The target was a sensory transduction regulator from Bilophila, or possibly one domain of it: MDFIKVYERIRERGMEAEWGTLNNGLPQISVRVLGITFFVVPDHFPGYEKAESDFICLRTFMPMETVNVRHKAFLDAAFNKIASNIRMVKIYSVENDGILYAFFEVQVLSTPEDFAQRLSPYANECVRAIREVAAFVNSHPSLAES

The starting binder was a nanobody: QWQLVESGGGLVQAGGSLRLSCTASGFTFSYYANGWYRQTAGNEREWVAFIYFLDITNYADSVKGRFTISRDNAKNTVYLQMNSLKPEDTAVYYCATIRLKGISAEKYWGQGTPVTVSS

In silico complex, binder last:
């Protein structure tokens, strides 16, 4: 996947974007869509580390500071239920330095042109997922308990 | 080079108010999740408030109803309005911005601004 072309096509469509890199030197494009920062990254699954993958990942996140890490399994089960009612979006949690982060991810097989054209619909589904996760956490204050 | 500069800390009597500011340079605040933490001596930094995308805000229970986080995107600045201050709010307050590198969340910290609330 030519991420320079992905970056160019995104900007040609009038979206704010900033070029960046992951720790391993692979690209990470930051894009502002619908008032949210998304991250456009190459395929990162084990066994697919080659830069020639045709998969593009659209990702964003939300810190879960109010959720105690001991409740990760319960949170993950809720994410699974939410995701089952939302198109295209994987929802998962990652623990980083004792803090949980919710991740919202769309992975698609695409060309740079098609991806840039469809970015707003992908982002809209992520927004729905973000709102459902936020509402769930706010309605479950017991998730803060140790 | 990414920099966060906090200001607005100081000495205030209980029941008083302070407004903290955090200005970013080298990057655009609105691209990231932004928030405030605080630290008392001998303790870990504790989360206080975050402002996410779509102006979604969240607060620690100990400050709900007293503190308000806001953002001015034109000034690249995040604010923490602290009202009805209590002695237990005494801490060094840190601004933080969170960026993803892959699935790793990296926190970028300011230098901190001390707040002392006297009885």
């Amino acid at each position: 996947m030519d991420f320079i072309k992905v970056y160019e096509r995104i900007r040609e469509r009038g979206m704010e974007a900033e070029w960046g890199t992951l720790n391993n030197g692979l690209p990470q494009i930051s894009v502002r869509v619908l008032g949210i920062t998304f991250f456009v990254v190459p395929d990162h699954f084990p066994g697919y580390e080659k830069a020639e993958s045709d998969f593009i990942c659209l990702r964003t996140f939300m810190p879960m500071e109010t959720v105690n890490v001991r409740h990760k399994a319960f949170l993950d089960a809720a994410f699974n239920k939410i995701a089952s009612n939302i198109r295209m979006v994987k929802i998962y949690s990652v623990e980083n330095d004792g803090i949980l982060y919710a991740f919202f991810e769309v992975q698609v097989l695409s060309t740079p042109e098609d991806f840039a054209q469809r970015l707003s619909p992908y982002a809209n589904e992520c927004v729905r997922a973000i709102r459902e996760v936020a509402a769930f956490v706010n309605s479950h204050p017991s998730l803060a308990e140790s | 080079q990414w920099q966060l500069v906090e200001s607005g800390g100081g000495l205030v009597q209980a029941g008083g108010s302070l407004r903290l500011s955090c200005t970013a340079s080298g990057f655009t605040f609105s691209y990231y999740a932004n928030g405030w933490y605080r630290q008392t001596a001998g303790n870990e930094r504790e989360w206080v408030a975050f402002i996410y995308f779509l102006d979604i805000t969240n607060y620690a229970d100990s400050v709900k109803g007293r503190f308000t986080i806001s953002r001015d995107n034109a000034k690249n600045t995040v604010y923490l309005q602290m009202n009805s201050l209590k002695p237990e709010d005494t801490a060094v307050y840190y601004c933080a911005t969170i960026r993803l590198k892959g699935i790793s969340a990296e926190k970028y910290w300011g230098q901190g601004t001390p707040v002392t609330v006297s009885s």

The site lay mainly on the target's strands, where hydrophobic Ile36, Phe39, Phe61, Met62, Pro63, Tyr101 and Phe103 were interspersed with charged Arg32, Arg59 and Glu65. All three binder CDR loops and part of the framework touched it. Residues are numbered sequentially along each chain, not by an antibody scheme. All structures and effects on binding were computed rather than measured.

## Mutant 1: Tyr52Met and Ala105Ser

Combining Tyr52Met in CDR2 with Ala105Ser in CDR3 lowered computed binding. Tyr52 had rested on target Met62 and Pro63, hydrogen-bonding to the latter's backbone, while Ala105 touched target Tyr101. The mutant could not be placed reliably, and neither mutation could be singled out.

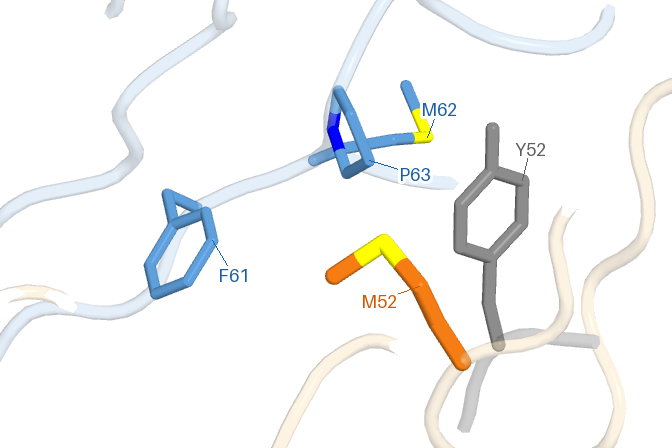
Tyr52Met beside target Phe61, Met62 and Pro63, with the old side chain gray, the new one orange and target residues blue. The close-ups each come from a single predicted structure, whose polar contacts are dashed; the text counts only contacts that most of the models share.

## Mutant 2: Lys107Trp

With Lys107Trp in CDR3, computed binding went down. The lysine had formed a salt bridge with target Glu65. No dependable pose emerged, but a bulky, neutral indole may have suited this spot less than a flexible cation.

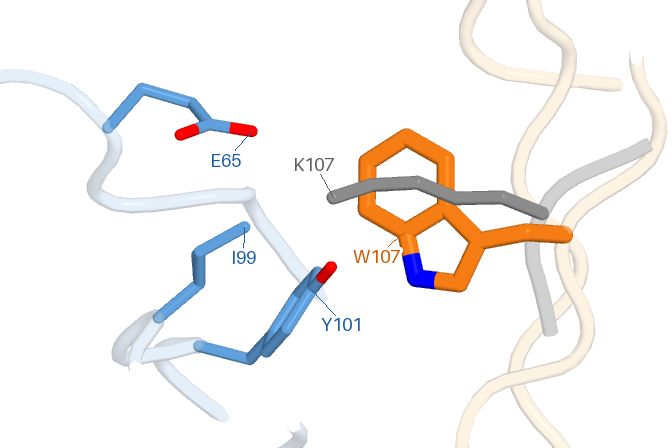
Lys107Trp laid onto the earlier pose, near target Glu65, Ile99 and Tyr101.

## Mutant 3: Tyr32Arg and Tyr52Trp

Tyr32Arg in CDR1, together with Tyr52Trp, reduced computed binding. Tyr32 had contacted target Phe39, and tryptophan lacked the hydroxyl that Tyr52 offered the target backbone. The new geometry was too uncertain to show which change mattered.

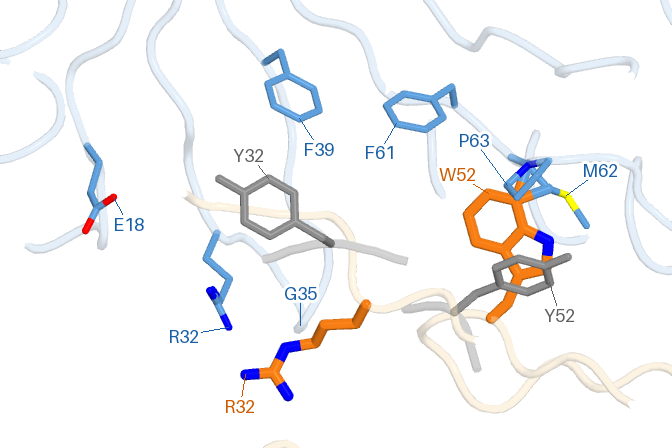
Tyr32Arg and Tyr52Trp with target residues including Arg32, Phe39, Met62 and Pro63.

## Mutant 4: Ala105Pro

Ala105Pro sent computed binding up sharply and became the running best. Proline kept alanine's contact with target Tyr101 and reached target Asn96, while binder Ile103 settled against target Arg59. Because its ring restricts the backbone, proline may have both enlarged the contact and held CDR3 in a suitable shape.

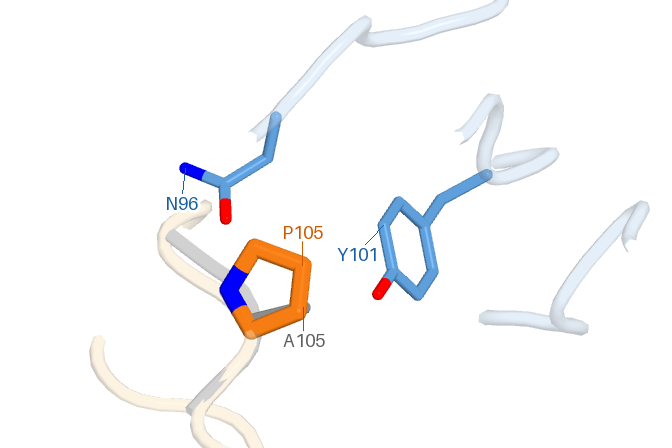
Ala105Pro beside target Asn96 and Tyr101.

## Mutant 5: Gly102Ser and Pro105Ser

When Gly102Ser and Pro105Ser were introduced into CDR3, computed binding fell steeply. The backbone of Gly102 had hydrogen-bonded to target Gln28 and Arg59, and Pro105 had lain against target Asn96 and Tyr101. The serines may have altered the loop's shape, although no trustworthy structure showed this.

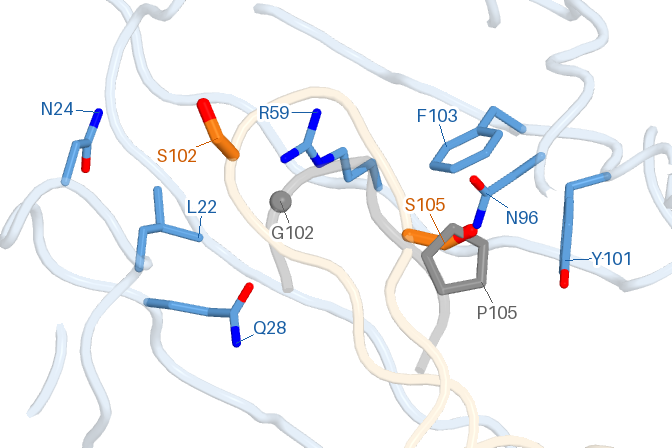
Gly102Ser and Pro105Ser with target residues including Gln28, Arg59, Asn96 and Tyr101.

## Mutant 6: Ile98Gln

Ile98Gln in CDR3 caused a large drop in computed binding. Isoleucine had nestled among target Phe61, Pro63 and Tyr101. The mutant's placement was unresolved, but burying a polar amide among these rings would probably be costly.

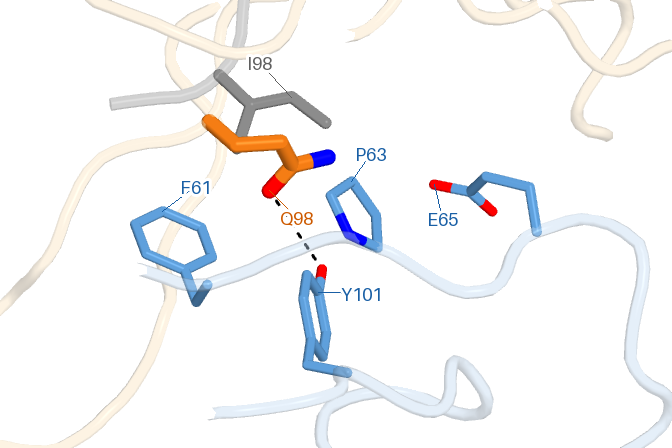
Ile98Gln among target Phe61, Pro63, Glu65 and Tyr101.

## Mutant 7: Phe53Asp and Ile103Arg

Phe53Asp in CDR2 and Ile103Arg in CDR3 raised computed binding, and both joined Pro105 in the running best. Phe53 had touched only target Ile36. Aspartate kept that contact and added target Gly35, a salt bridge to target Arg32 and a hydrogen bond to the target Thr37 backbone.

Arg103 retained isoleucine's contacts with target Arg59 and Phe103, while gaining a hydrogen bond to target Tyr92 and a salt bridge to target Glu105. Together, the new pairings apparently outweighed any repulsion from target Arg59 and some lost CDR1 hydrogen bonding.

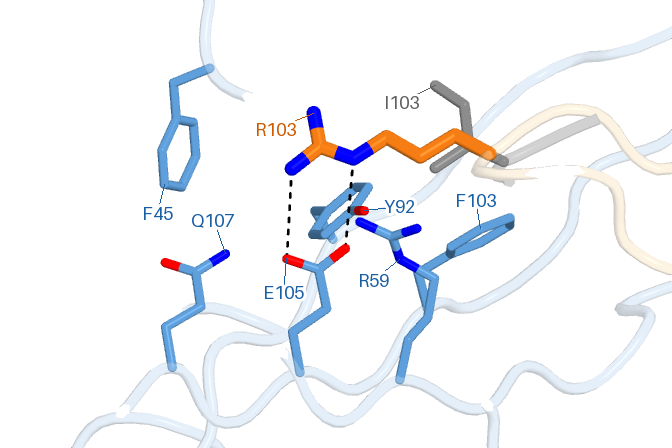
Ile103Arg with target residues including Arg59, Tyr92, Phe103 and Glu105.

## Mutant 8: Asp53Tyr and Arg103Trp

With Asp53Tyr and Arg103Trp, computed binding declined. Tyr53 touched only target Ile36, whereas Trp103 lay against target His44, Arg59, Tyr92 and Phe103 and still hydrogen-bonded to that tyrosine. The salt bridges at both positions were gone, suggesting that aromatic surface did not replace matched charges.

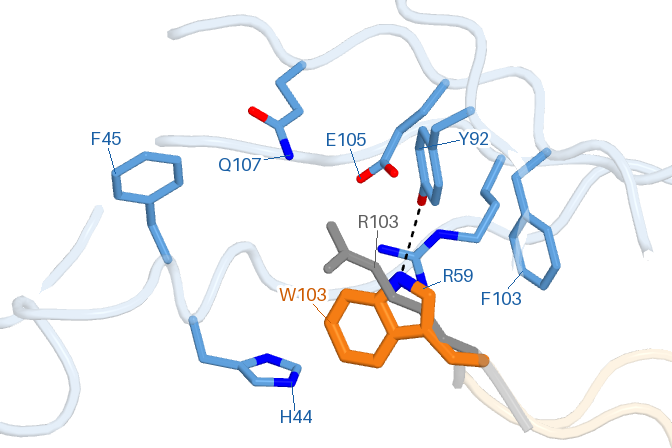
Arg103Trp with target residues including His44, Arg59, Tyr92 and Phe103.

## Mutant 9: Pro105Ser

Pro105Ser alone brought computed binding down. Serine touched and hydrogen-bonded to target Tyr101 but gave up proline's contacts with target Asn96 and Phe103. The ring's packing and rigidity seemed to be worth more than the added hydrogen bond.

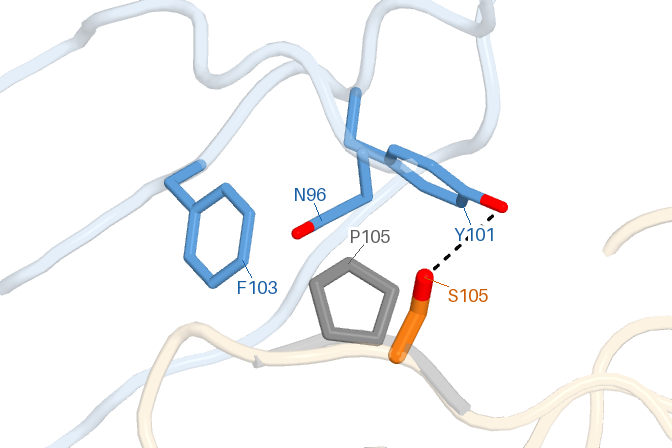
Pro105Ser beside target Asn96, Tyr101 and Phe103.

## Mutant 10: Tyr31Phe and Tyr52Asn

Tyr31Phe in CDR1 with Tyr52Asn left computed binding about level, and neither was kept. Tyr31 had touched target Glu16, Glu18, Ser30, Arg32 and Thr37, but phenylalanine found no lasting partner. Asn52 lost tyrosine's hydrogen bonds to target Thr60 and Phe61 and only grazed target Met62 and Ile130. Neighbours may have compensated, since binder Thr28 bonded to target Glu18 and binder Phe29 met target Glu16 and Ala17.

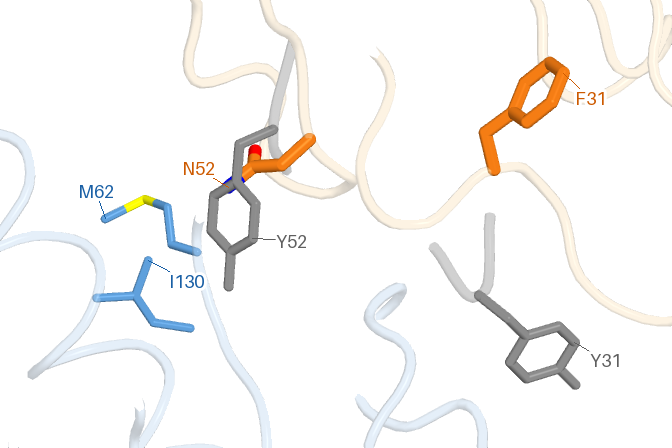
Tyr31Phe and Tyr52Asn with target Met62 and Ile130, the old binder laid onto the new pose.

## Mutant 11: Leu54Gln

After Leu54Gln in CDR2, computed binding went far down. Leucine had fitted against target Ile36, Val127 and Arg131, whereas glutamine made no stable contact. Binder Asp53 also lost its hold on target Arg32, Ile36 and Thr37, so the hydrophobic leucine probably anchored this stretch of the loop.

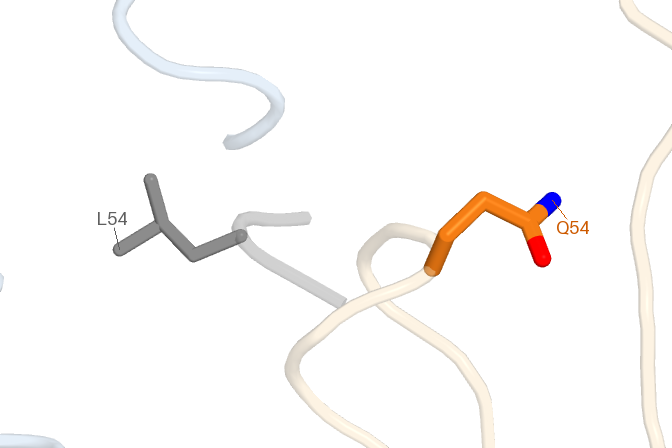
Leu54Gln, with the old binder laid onto the new pose and no target residue close enough to draw.

## Mutant 12: Arg103Asp

The charge reversal Arg103Asp decreased computed binding. Aspartate formed a salt bridge with target Arg59 but surrendered arginine's interactions with target Tyr92, Phe103 and Glu105. Reaching that group with a long cation appeared more useful than neutralizing the nearby positive charge.

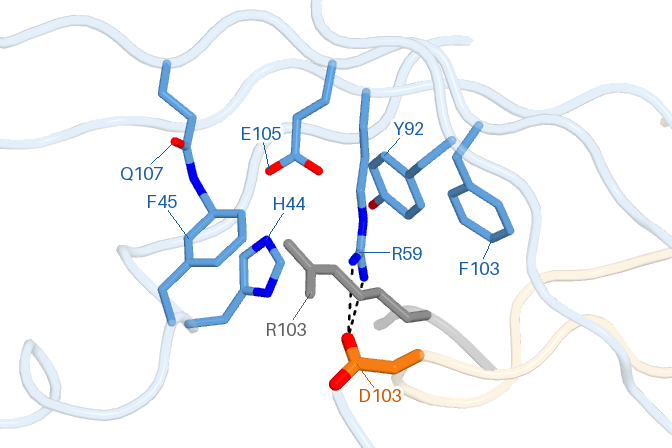
Arg103Asp with target residues including Arg59, Tyr92, Phe103 and Glu105.

## Mutant 13: Tyr32Trp and Gly102Tyr

Tyr32Trp and Gly102Tyr scarcely moved computed binding, so the running best stood. Neither aromatic at binder position 32 engaged the target steadily. Tyr102 preserved glycine's backbone bonds to target Gln28 and Arg59 and added contacts with target Leu22, Val41, Pro42 and His44. Binder Lys101 lost its bond to target Thr21, but the contacts did not clearly explain the lack of gain.

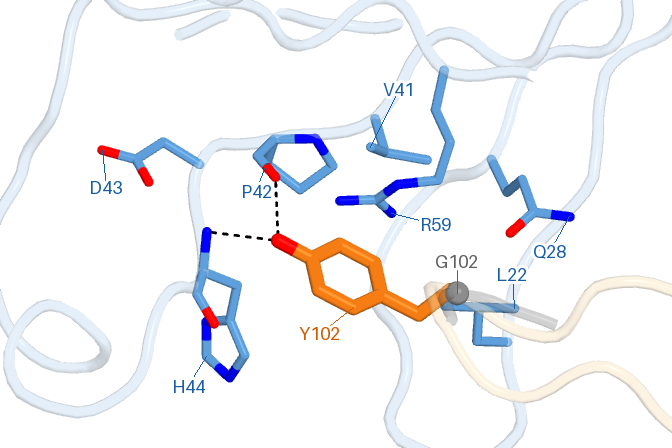
Gly102Tyr with target residues including Leu22, Gln28, Val41, His44 and Arg59.

## Mutant 14: Gly102Glu and Arg103Tyr

Pairing Gly102Glu with Arg103Tyr cut computed binding severely. Glu102 met target Asn23 and Asn24, abandoning the backbone bonds to target Gln28 and Arg59. Tyr103 lay on target Leu22, Val41 and His44, without arginine's links to target Tyr92 and Glu105. The loop seemed to have shifted, though either mutation could have been responsible.

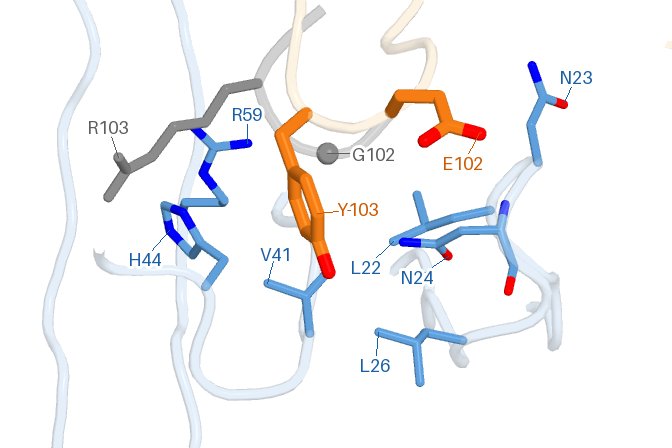
Gly102Glu and Arg103Tyr with target residues including Leu22, Asn23, Asn24, His44 and Arg59.

## Mutant 15: Tyr31Val and Asn58Phe

With Tyr31Val in CDR1 and Asn58Phe in CDR2, computed binding went up, and both entered the running best. Asn58 had touched only target Thr66. Phenylalanine also reached target Met62 and Met64 and the target's helical Ala134, Val137 and Asn138, a largely nonpolar surface suited to an aromatic ring.

Val31 merely brushed target Arg32 and Thr37, while binder Thr28 and Phe29 took over tyrosine's former partners, target Glu16 and Glu18. The gain could have arisen in either loop or both.

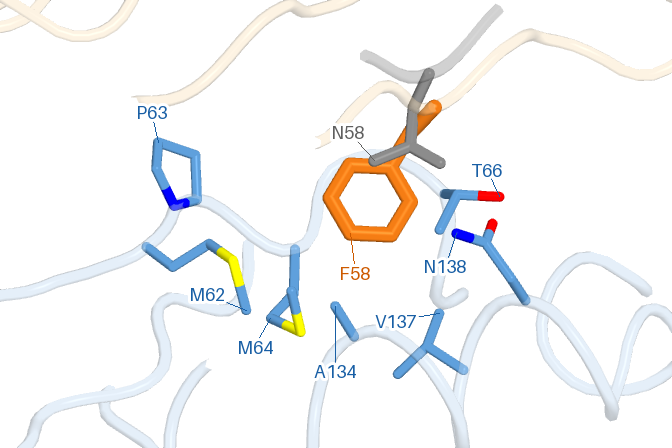
Asn58Phe with target residues including Met62, Met64, Thr66, Ala134 and Val137.

## Mutant 16: Leu100Ile and Lys107Arg

The CDR3 mutations Leu100Ile and Lys107Arg left computed binding essentially unchanged and were not carried forward. Isoleucine reproduced leucine's contacts with target Phe39, Arg59, Phe61 and Phe103, and its backbone bond to target Gln28. Arg107 exchanged the salt bridge with target Glu65 for a hydrogen bond to target Tyr101, suggesting that this bridge was replaceable.

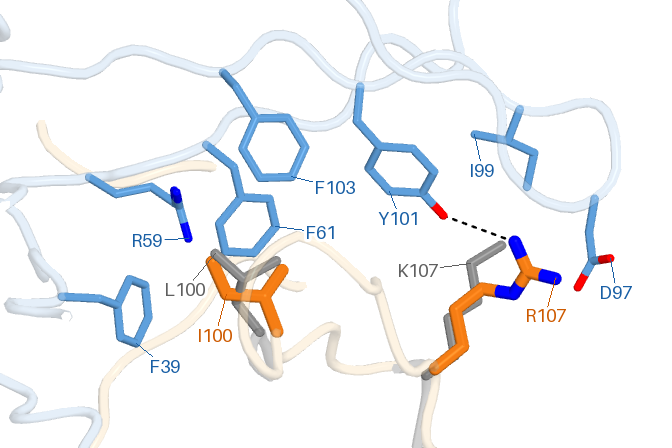
Leu100Ile and Lys107Arg with target residues including Phe39, Phe61, Tyr101 and Phe103.

## Mutant 17: Val31Glu and Asp53Pro

Under Val31Glu and Asp53Pro, computed binding held roughly steady, and the running best was retained. Pro53 kept only the contact with target Ile36. Glu31, far more engaged than valine, took over aspartate's salt bridge to target Arg32 and bonded through its backbone to target Thr37. The target arginine could apparently accept an acid from either loop.

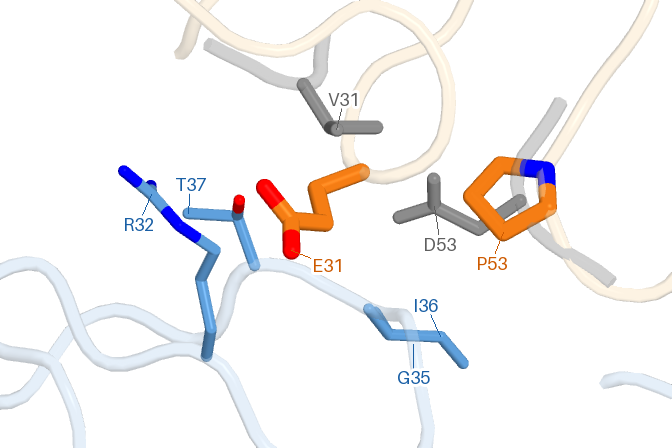
Val31Glu and Asp53Pro beside target Arg32, Gly35, Ile36 and Thr37.

## Mutant 18: Phe29Val and Phe58Gln

Phe29Val in CDR1 with Phe58Gln pushed computed binding down. Phe29 had covered target Glu16 to Glu18, Ser30 to Arg32, and Thr37, whereas valine made no persistent contact. Gln58 hydrogen-bonded to the target backbone at Pro63 and Glu65 but left the methionines and helix. Lost aromatic packing at one or both positions was the likely cause.

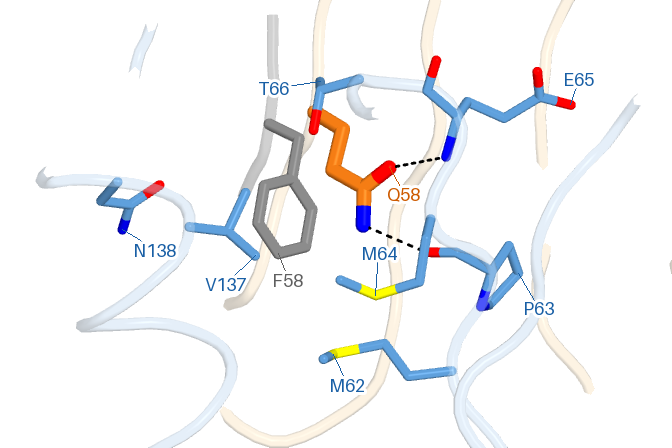
Phe58Gln with target residues including Met62, Pro63, Glu65, Thr66 and Val137.

## The overall best and the target's preferences

Mutant 15 was the overall best, with computed binding far above that of the start. It carried Tyr31Val, Phe53Asp, Asn58Phe, Ile103Arg and Ala105Pro: QWQLVESGGGLVQAGGSLRLSCTASGFTFSVYANGWYRQTAGNEREWVAFIYDLDITFYADSVKGRFTISRDNAKNTVYLQMNSLKPEDTAVYYCATIRLKGRSPEKYWGQGTPVTVSS

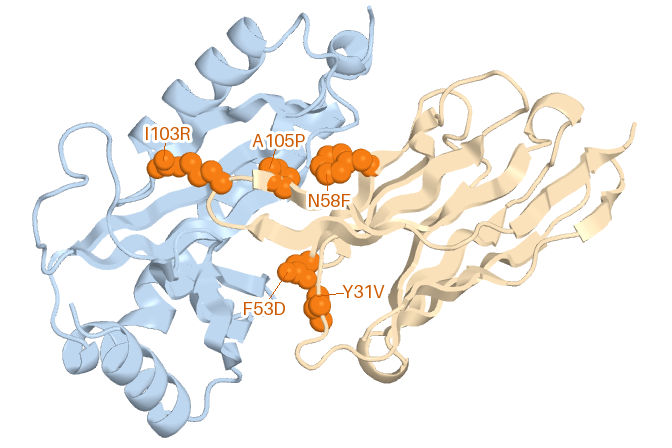
The whole final complex, with the target pale blue, the binder pale orange and side chains that differ from the start as orange spheres.

The predictions favored hydrophobic anchors supported by matched charges. In CDR3, this meant Ile98 and a branched aliphatic residue at 100 against the target's aromatic strands, proline at 105 beside target Tyr101, and arginine at 103 reaching target Tyr92 and Glu105. The backbone at binder position 102 was best kept bonded to target Gln28 and Arg59, as both glycine and tyrosine allowed.

In the other loops, they favored Leu54 and Phe58 spanning the target's strands and helix, Phe29 lying across the strands, and an acid, at binder position 53 or 31, facing target Arg32. Binder positions 31, 32 and 52 tolerated change in some combinations, and 107 accepted arginine.

By the same predictions, the changes to avoid were glutamine at binder position 54 or 98, serine at 105, aspartate at 103 and tryptophan at 107, along with replacing both Asp53 and Arg103 by aromatics or removing the rings at 29 and 58 together.